Engineer: What chemical problem does this site pose?

Analyst: The target, a PDZ domain-containing protein from Polarella glacialis, offers strands where small hydrophobic patches lie among acidic and basic side chains. Our nanobody has to cover those patches while accommodating both charges. All structures and outcomes here are computed, with no experiment to confirm them.

Engineer: The target sequence is: MGQKCCSQQRSCELEEPAVVVQLESVGTVLLHETIKEDIFTVILDKGVVKKLGVNVDDAPDPRGLTVVEITGGLAEKWNSENPEQKIKVGDIICEVNGESQRAAMLDRCKEDDKLVVRVLRIG

The starting nanobody is: QVQLVESGGGLVQAGGSLRLSCAASGSLSRIQAMGWYRQAPGKQRELVAAINDGGQTIYADSVKGRFTLSRDNAKNTVYLQMNSLKPEDTAVYYCNVDTRYSYWGQGTQVTVSS

Structure prediction before any mutation:
Amino acid sequence: MGQKCCSQQRSCELEEPAVVVQLESVGTVLLHETIKEDIFTVILDKGVVKKLGVNVDDAPDPRGLTVVEITGGLAEKWNSENPEQKIKVGDIICEVNGESQRAAMLDRCKEDDKLVVRVLRIG
Amino acid sequence: QVQLVESGGGLVQAGGSLRLSCAASGSLSRIQAMGWYRQAPGKQRELVAAINDGGQTIYADSVKGRFTLSRDNAKNTVYLQMNSLKPEDTAVYYCNVDTRYSYWGQGTQVTVSS
Repeated sequence: MGQKCCSQQRSCELEEPAVVVQLESVGTVLLHETIKEDIFTVILDKGVVKKLGVNVDDAPDPRGLTVVEITGGLAEKWNSENPEQKIKVGDIICEVNGESQRAAMLDRCKEDDKLVVRVLRIG
Repeated sequence: QVQLVESGGGLVQAGGSLRLSCAASGSLSRIQAMGWYRQAPGKQRELVAAINDGGQTIYADSVKGRFTLSRDNAKNTVYLQMNSLKPEDTAVYYCNVDTRYSYWGQGTQVTVSS
């Protein structure tokens, strides 16, 4: 069951159809875990540290940019300063400075020094 | 269902001040961040200032020291105090409120004349 993204007023909310594609077997454990989505806002300021420090998956994902690695930079600084809202591998960046389309988010990450980043956590 | 009401824009001479406000109402889930963006003619919309639920703030370099963002959590309202205004601050200012969804106001015009 996918849930929702943060960008458009009417686009992210699903009426429960918390419909899941299920595999009926030993794989049930893999599919029956309750999908818990949490979204939080990260503020990153490129000062002396210019590197965002996050690698994202190249694969298309309508929810956004999946974090596959945290390599240092601003993400590590944020995590050290915000231990209760760390950015983690597997998190999905779904909005950057008001942009929710993949290319636009990447452009904001490259071009802007002040970043308001929406992070979706699955599970 | 959710509405953002922006106010406080207008015409002001350079060096002057304006205070923008944005009140969020309706069926709101927990507010995670609030802020202001602006768009000048012919330019991309840009972040002006934002504050998250932990109280951390961020300001564009062009406004830092002149603009102050504040919020009133009881009223779900964010304010932007804009001092020492310059002609380059002329733009439509948009309120943004992040909950589970990202909401945007209709925009309020700020015009700074020399």

Numbering runs sequentially along each chain, without an antibody scheme. I begin with Y101D in CDR3, where Tyr101 lies against target Cys12 and hydrogen-bonds to Glu13. My budget only covers improved binding. Does it qualify?

Analyst: It qualifies; predicted binding rises, making this the working design. Asp101 forms a salt bridge with target Arg10, and binder Asn52 gains contact with target Thr41, including a hydrogen bond to its backbone. Either change might help.

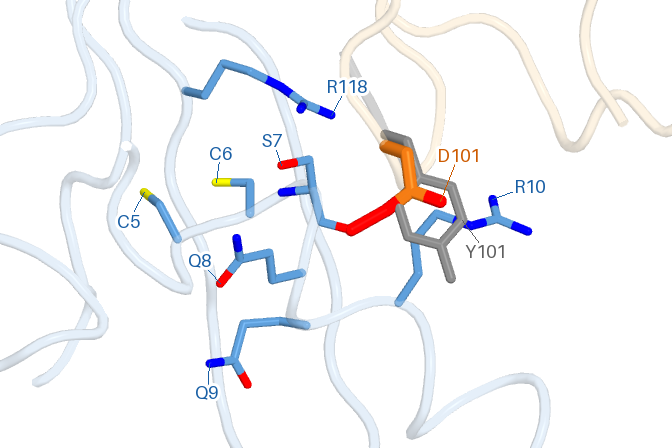
Y101D near target Arg10 and Arg118, with the old side chain gray, the new one orange and target residues blue. Dashes in these pictures mark polar contacts in a single prediction; the description keeps to bonds found in a majority of the models.

Engineer: In CDR1, Gln32 hydrogen-bonds to the target's Ile39 backbone and Arg118. Is Q32N worse at binding?

Analyst: No, it is predicted to be better, and carries forward. Asn32 keeps only packing against Ile39, but binder Arg30 now bonds to the Ile39 backbone, and binder Arg100's backbone to Arg118. In this setting, the shorter amide may let its neighbours settle.

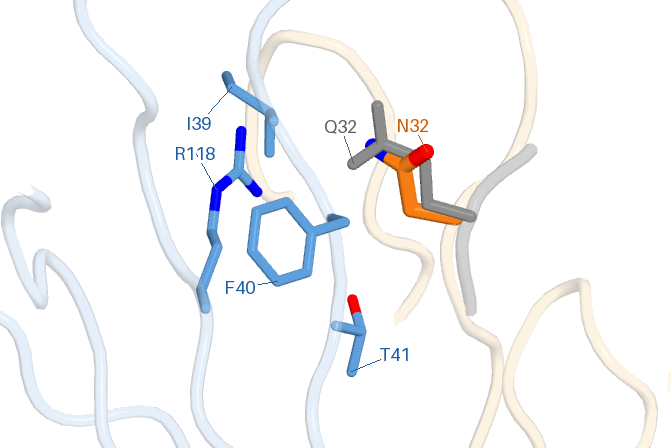
Q32N beside target Ile39, Thr41 and Arg118.

Engineer: Ser29 in CDR1 has no lasting target contact. Would S29G outcompete the working design?

Analyst: Plausibly not; the predictions are evenly matched, so it is set aside. Gly29 makes no lasting contact either.

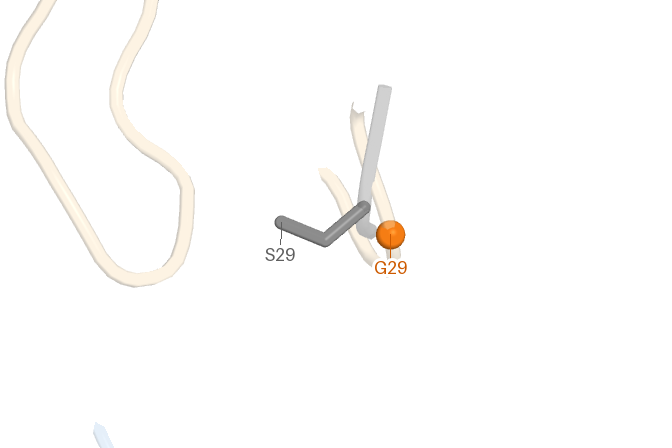
S29G, with no target residue near enough to draw.

Engineer: Next is S29G/T57I/D98G. Thr57 in CDR2 grazes target Ile43, while Asp98 in CDR3 pairs with target Arg118 but sits near Glu95. Does this design bind more tightly?

Analyst: Yes, more tightly in the model, and all three mutations join the working design. Gly29 stays clear, Ile57 grazes Ile43, and Gly98 hardly reaches Arg118. Binder Arg100 loses its backbone bond, while Asn32 gains hydrogen bonds to Thr41 and Arg118. Removing an acid near Glu95 could help, but this design cannot apportion credit.

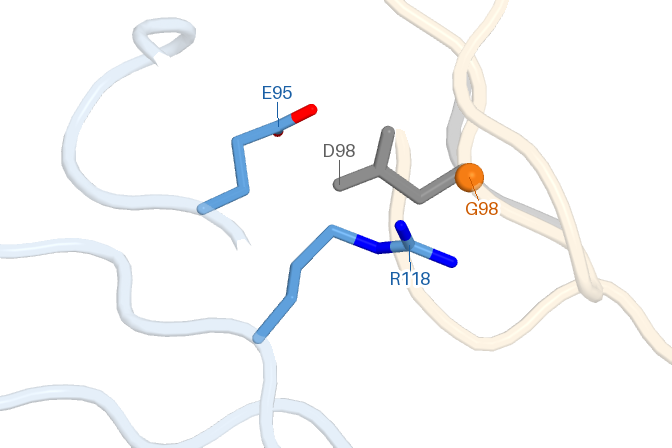
D98G beside target Glu95 and Arg118.

Engineer: How does G98A/R100E/S102R rank, all in CDR3? Gly98 skims target Arg118, Arg100 forms a salt bridge with Glu37, and Ser102 hydrogen-bonds to Glu95.

Analyst: Far below the working design in predicted binding. Ala98 rests on Arg118, Glu100's backbone bonds to it, and Arg102 engages target Glu95 and Ser100. However, the Glu37 bridge and Asn32's bond to Arg118 disappear. Charge reversal near Glu37 or crowding could be responsible, though no mutation is isolated.

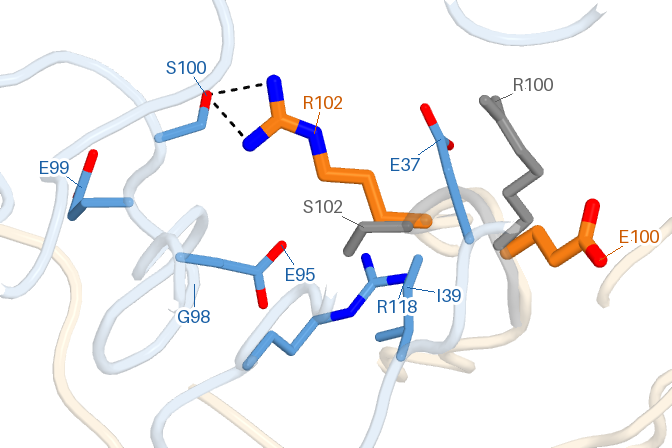
S102R and R100E near target Glu37, Glu95, Ser100 and Arg118.

Engineer: Asp101 now just brushes target Arg118. Does D101W earn a place in my budget?

Analyst: It doesn't; predicted binding is flat. Trp101 lies against target Lys4. With its partners shifting between models, this position seems not to depend on any particular pairing.

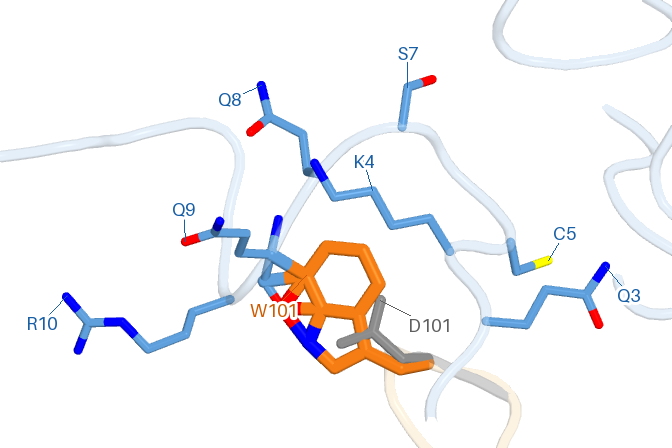
D101W near target Lys4 and Arg10, with the old binder laid onto the new pose.

Engineer: Ile57 only grazes target Ile43. Is reverting it with I57T worse for binding?

Analyst: No, the predictions are comparable. Thr57 makes the same glancing contact, suggesting that isoleucine contributed little to the earlier triple mutation.

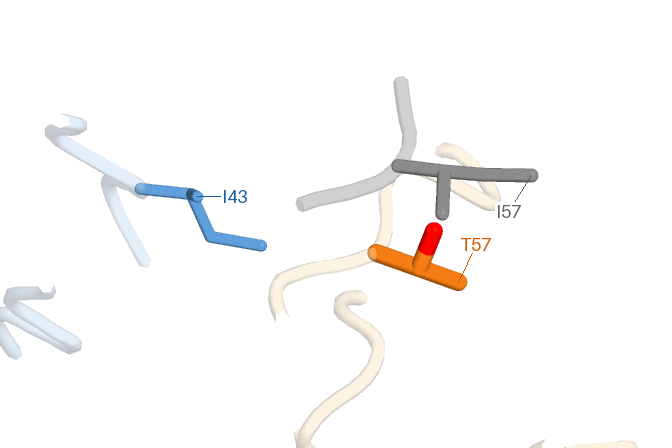
I57T beside target Ile43.

Engineer: Would I57L, at that same marginal contact, outcompete the working design?

Analyst: Plausibly not; they are modelled as an even match, and Ile57 stays. Leucine also skims Ile43, probably too lightly for shape to matter. Binder Asn32 loses its backbone bond to Thr41, while Arg100 regains one to Arg118.

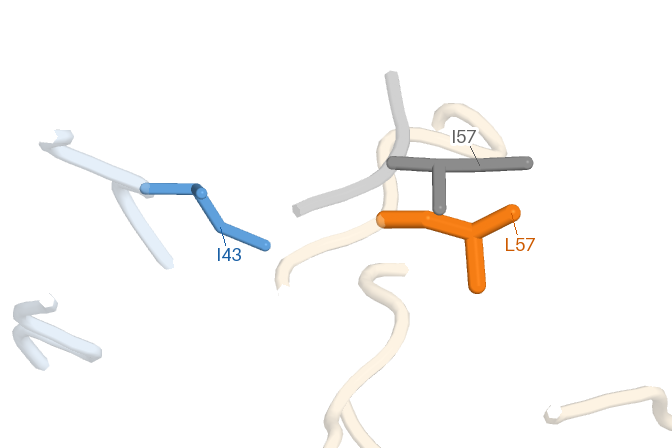
I57L beside target Ile43.

Engineer: Ala33 in CDR1 sits against target Thr41. Does A33S bind more tightly?

Analyst: No, it is expected to bind just as tightly. Ser33 keeps that contact, and its hydroxyl finds no hydrogen bond to the target. Either small residue seems to fit.

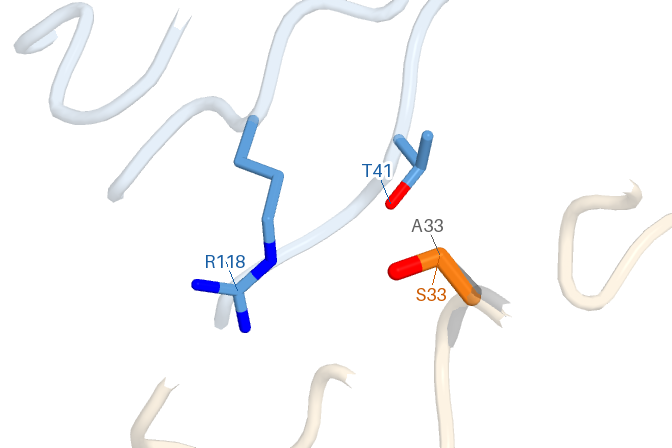
A33S near target Thr41 and Arg118.

Engineer: Gly98 scarcely meets target Arg118. Where does the reversion G98D rank?

Analyst: Below the working design in predicted binding. Asp98 contacts Arg118 but again sits near Glu95. Binder Arg100 recovers its backbone bond, while Asn32 loses its bonds to Thr41 and Arg118. This points to D98G as the useful part of that triple, perhaps by relieving repulsion and crowding.

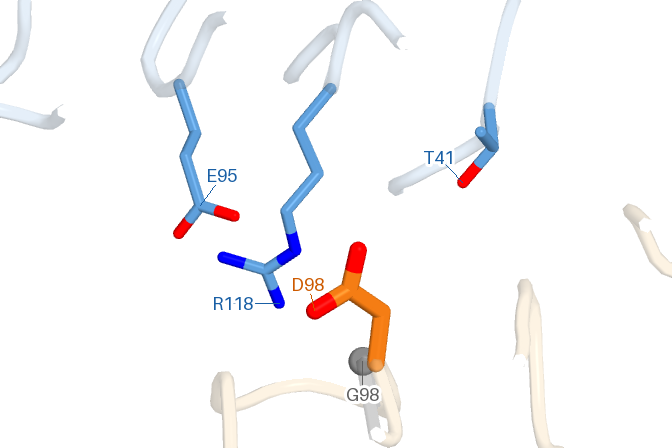
G98D near target Thr41, Glu95 and Arg118.

Engineer: G98P replaces the same lightly touching glycine without adding charge. Is it worth my budget?

Analyst: It isn't; predicted binding falls. Pro98 presses on target Arg118, binder Asn32 loses its bond there, and Arg30 loses its bond to the Ile39 backbone. Charge cannot be the whole story, so glycine's small size or backbone freedom probably matters.

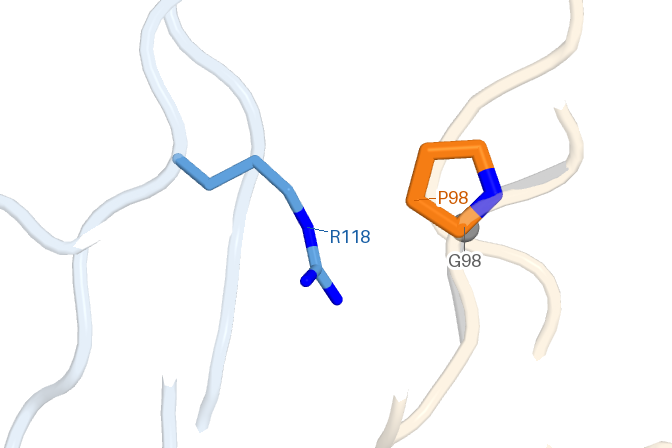
G98P beside target Arg118, with the old binder laid onto the new pose.

Engineer: Asn32 lies against target Ile39 and hydrogen-bonds to Thr41 and Arg118. Is N32D worse?

Analyst: No, modelled binding is comparable. Asp32 contacts Ile39 and Phe40, bonds to Thr41 and forms a salt bridge with Arg118. The cost of shedding water from a charge may offset that pairing.

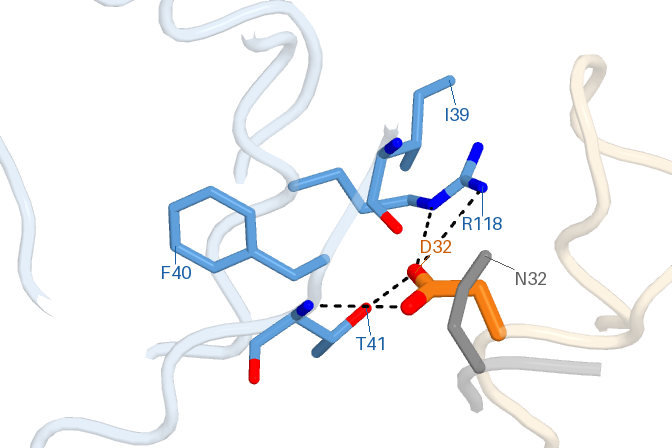
N32D beside target Ile39, Phe40, Thr41 and Arg118.

Engineer: Tyr59 in CDR2 brushes target Lys114. Would Y59R outcompete the working design?

Analyst: Plausibly not; the model has them level. Arg59 is equally peripheral. Binder Lys64 no longer sits near the like charge of Lys114, with no evident benefit.

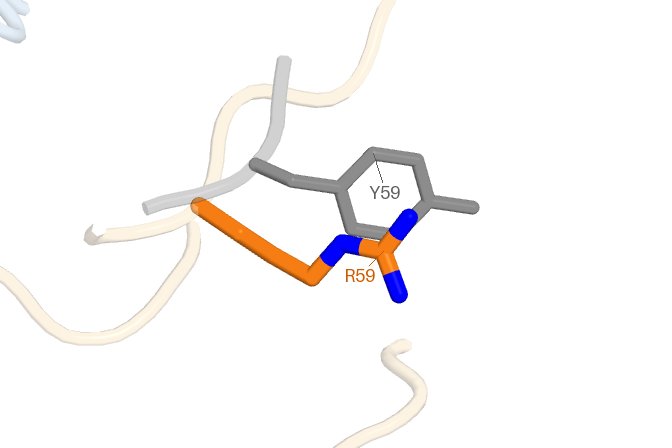
Y59R, with no target residue near enough to draw.

Engineer: Its neighbour Ile58 covers target Ile43, Asp45 and Lys114. Does I58V bind more tightly?

Analyst: No, about as tightly by prediction. Val58 gives up Asp45 but retains Ile43 and Lys114, which seems sufficient. Binder Lys64 again parts from Lys114.

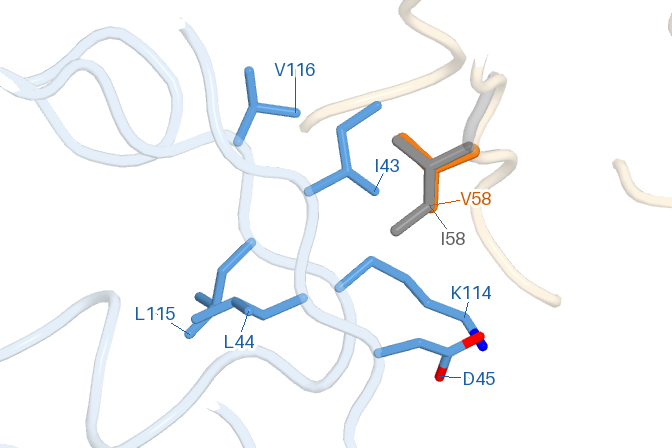
I58V among target Ile43, Asp45, Lys114 and Val116.

Engineer: Returning to Tyr59 and its faint contact with target Lys114, how does Y59Q rank?

Analyst: Level with the working design in computed binding, so tyrosine stays. Gln59 hardly meets Lys114, and binder Lys64 parts from it here too. Aromatic, charged and neutral polar side chains all seem tolerated.

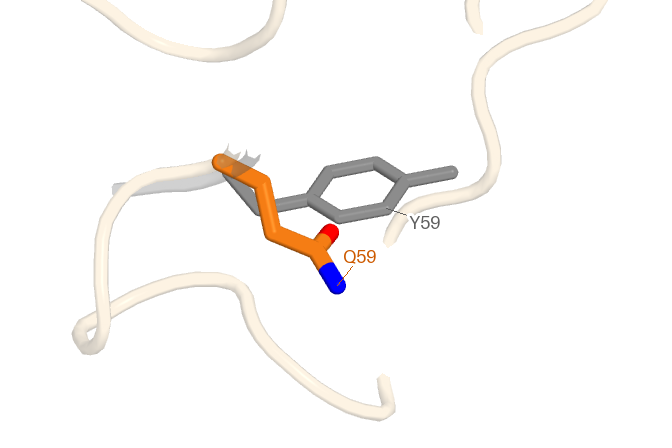
Y59Q, with no target residue near enough to draw.

Engineer: N32Q reverts the residue touching target Ile39, Thr41 and Arg118. Does it qualify for my budget?

Analyst: It doesn't; predicted binding is flat. Gln32 keeps only the Ile39 contact, while binder Arg100's backbone bonds to Arg118. Asparagine's earlier advantage apparently depends on context, and its hydrogen bonds look dispensable. Their loss alone therefore cannot explain the results at binder position 98.

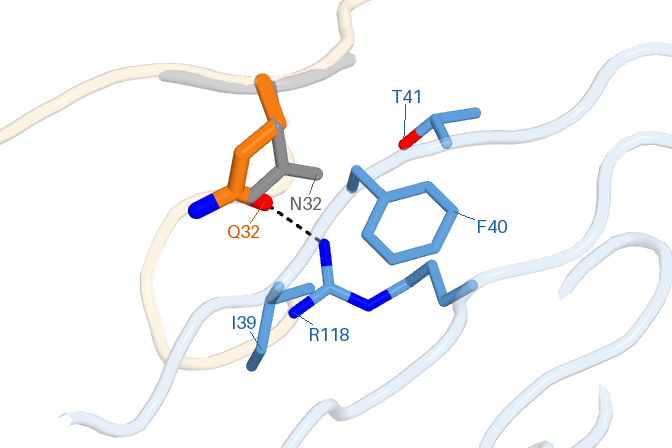
N32Q beside target Ile39, Thr41 and Arg118.

Engineer: Asn52 in CDR2 nestles against target Thr41 and Ile43, hydrogen-bonding to the Thr41 backbone. Is N52Q worse at binding?

Analyst: Yes, it is predicted to be far worse. No reliable pose emerges, so its contacts are unknown. The extra methylene may carry the amide past its backbone partner in a tight space.

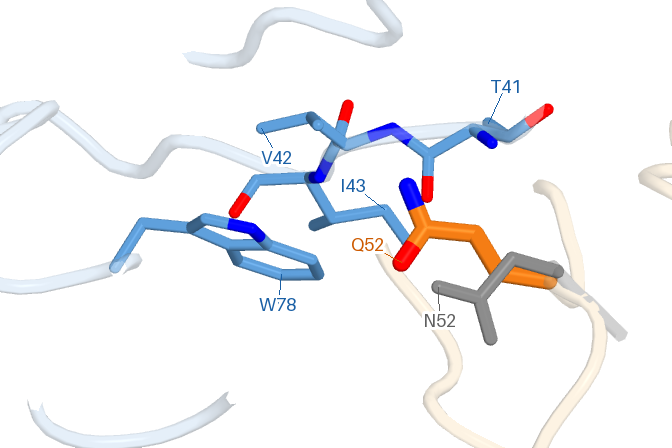
N52Q near target Thr41, Ile43 and Trp78, with the variant laid onto the earlier design's pose.

Engineer: Which design is best overall?

Analyst: The one carrying S29G/Q32N/T57I/D98G/Y101D, with a confidently modelled interface and far better predicted binding than the start.

Its sequence is: QVQLVESGGGLVQAGGSLRLSCAASGSLGRINAMGWYRQAPGKQRELVAAINDGGQIIYADSVKGRFTLSRDNAKNTVYLQMNSLKPEDTAVYYCNVGTRDSYWGQGTQVTVSS

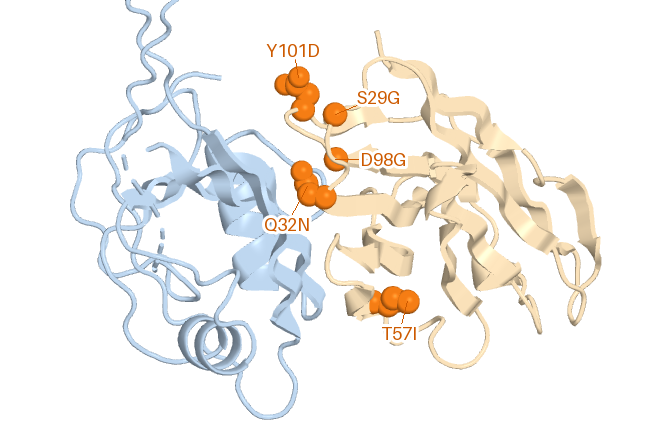
The final complex, with the target pale blue, the binder pale orange and side chains that differ from the start as orange spheres.

Engineer: What does this target want from a binder?

Analyst: The predictions favor a close fit along the target strand from Ile39 to Ile43. On the binder, that means Asn52 reaching the Thr41 backbone, a small residue at 33, and isoleucine or valine at 58. Position 32 accepts Asn, Asp or Gln, while 29, 57, 59 and 101 allow some variety.

Binder Arg30, Asp61 and Arg100 pair with target Asp38, Lys114 and Glu37 respectively, and Leu47 and Ala50 cover target Val116, though none is tested alone.

Beside target Arg118, the predictions favor glycine at binder position 98. They argue against aspartate or proline there, against the G98A/R100E/S102R combination, and against lengthening Asn52 to glutamine.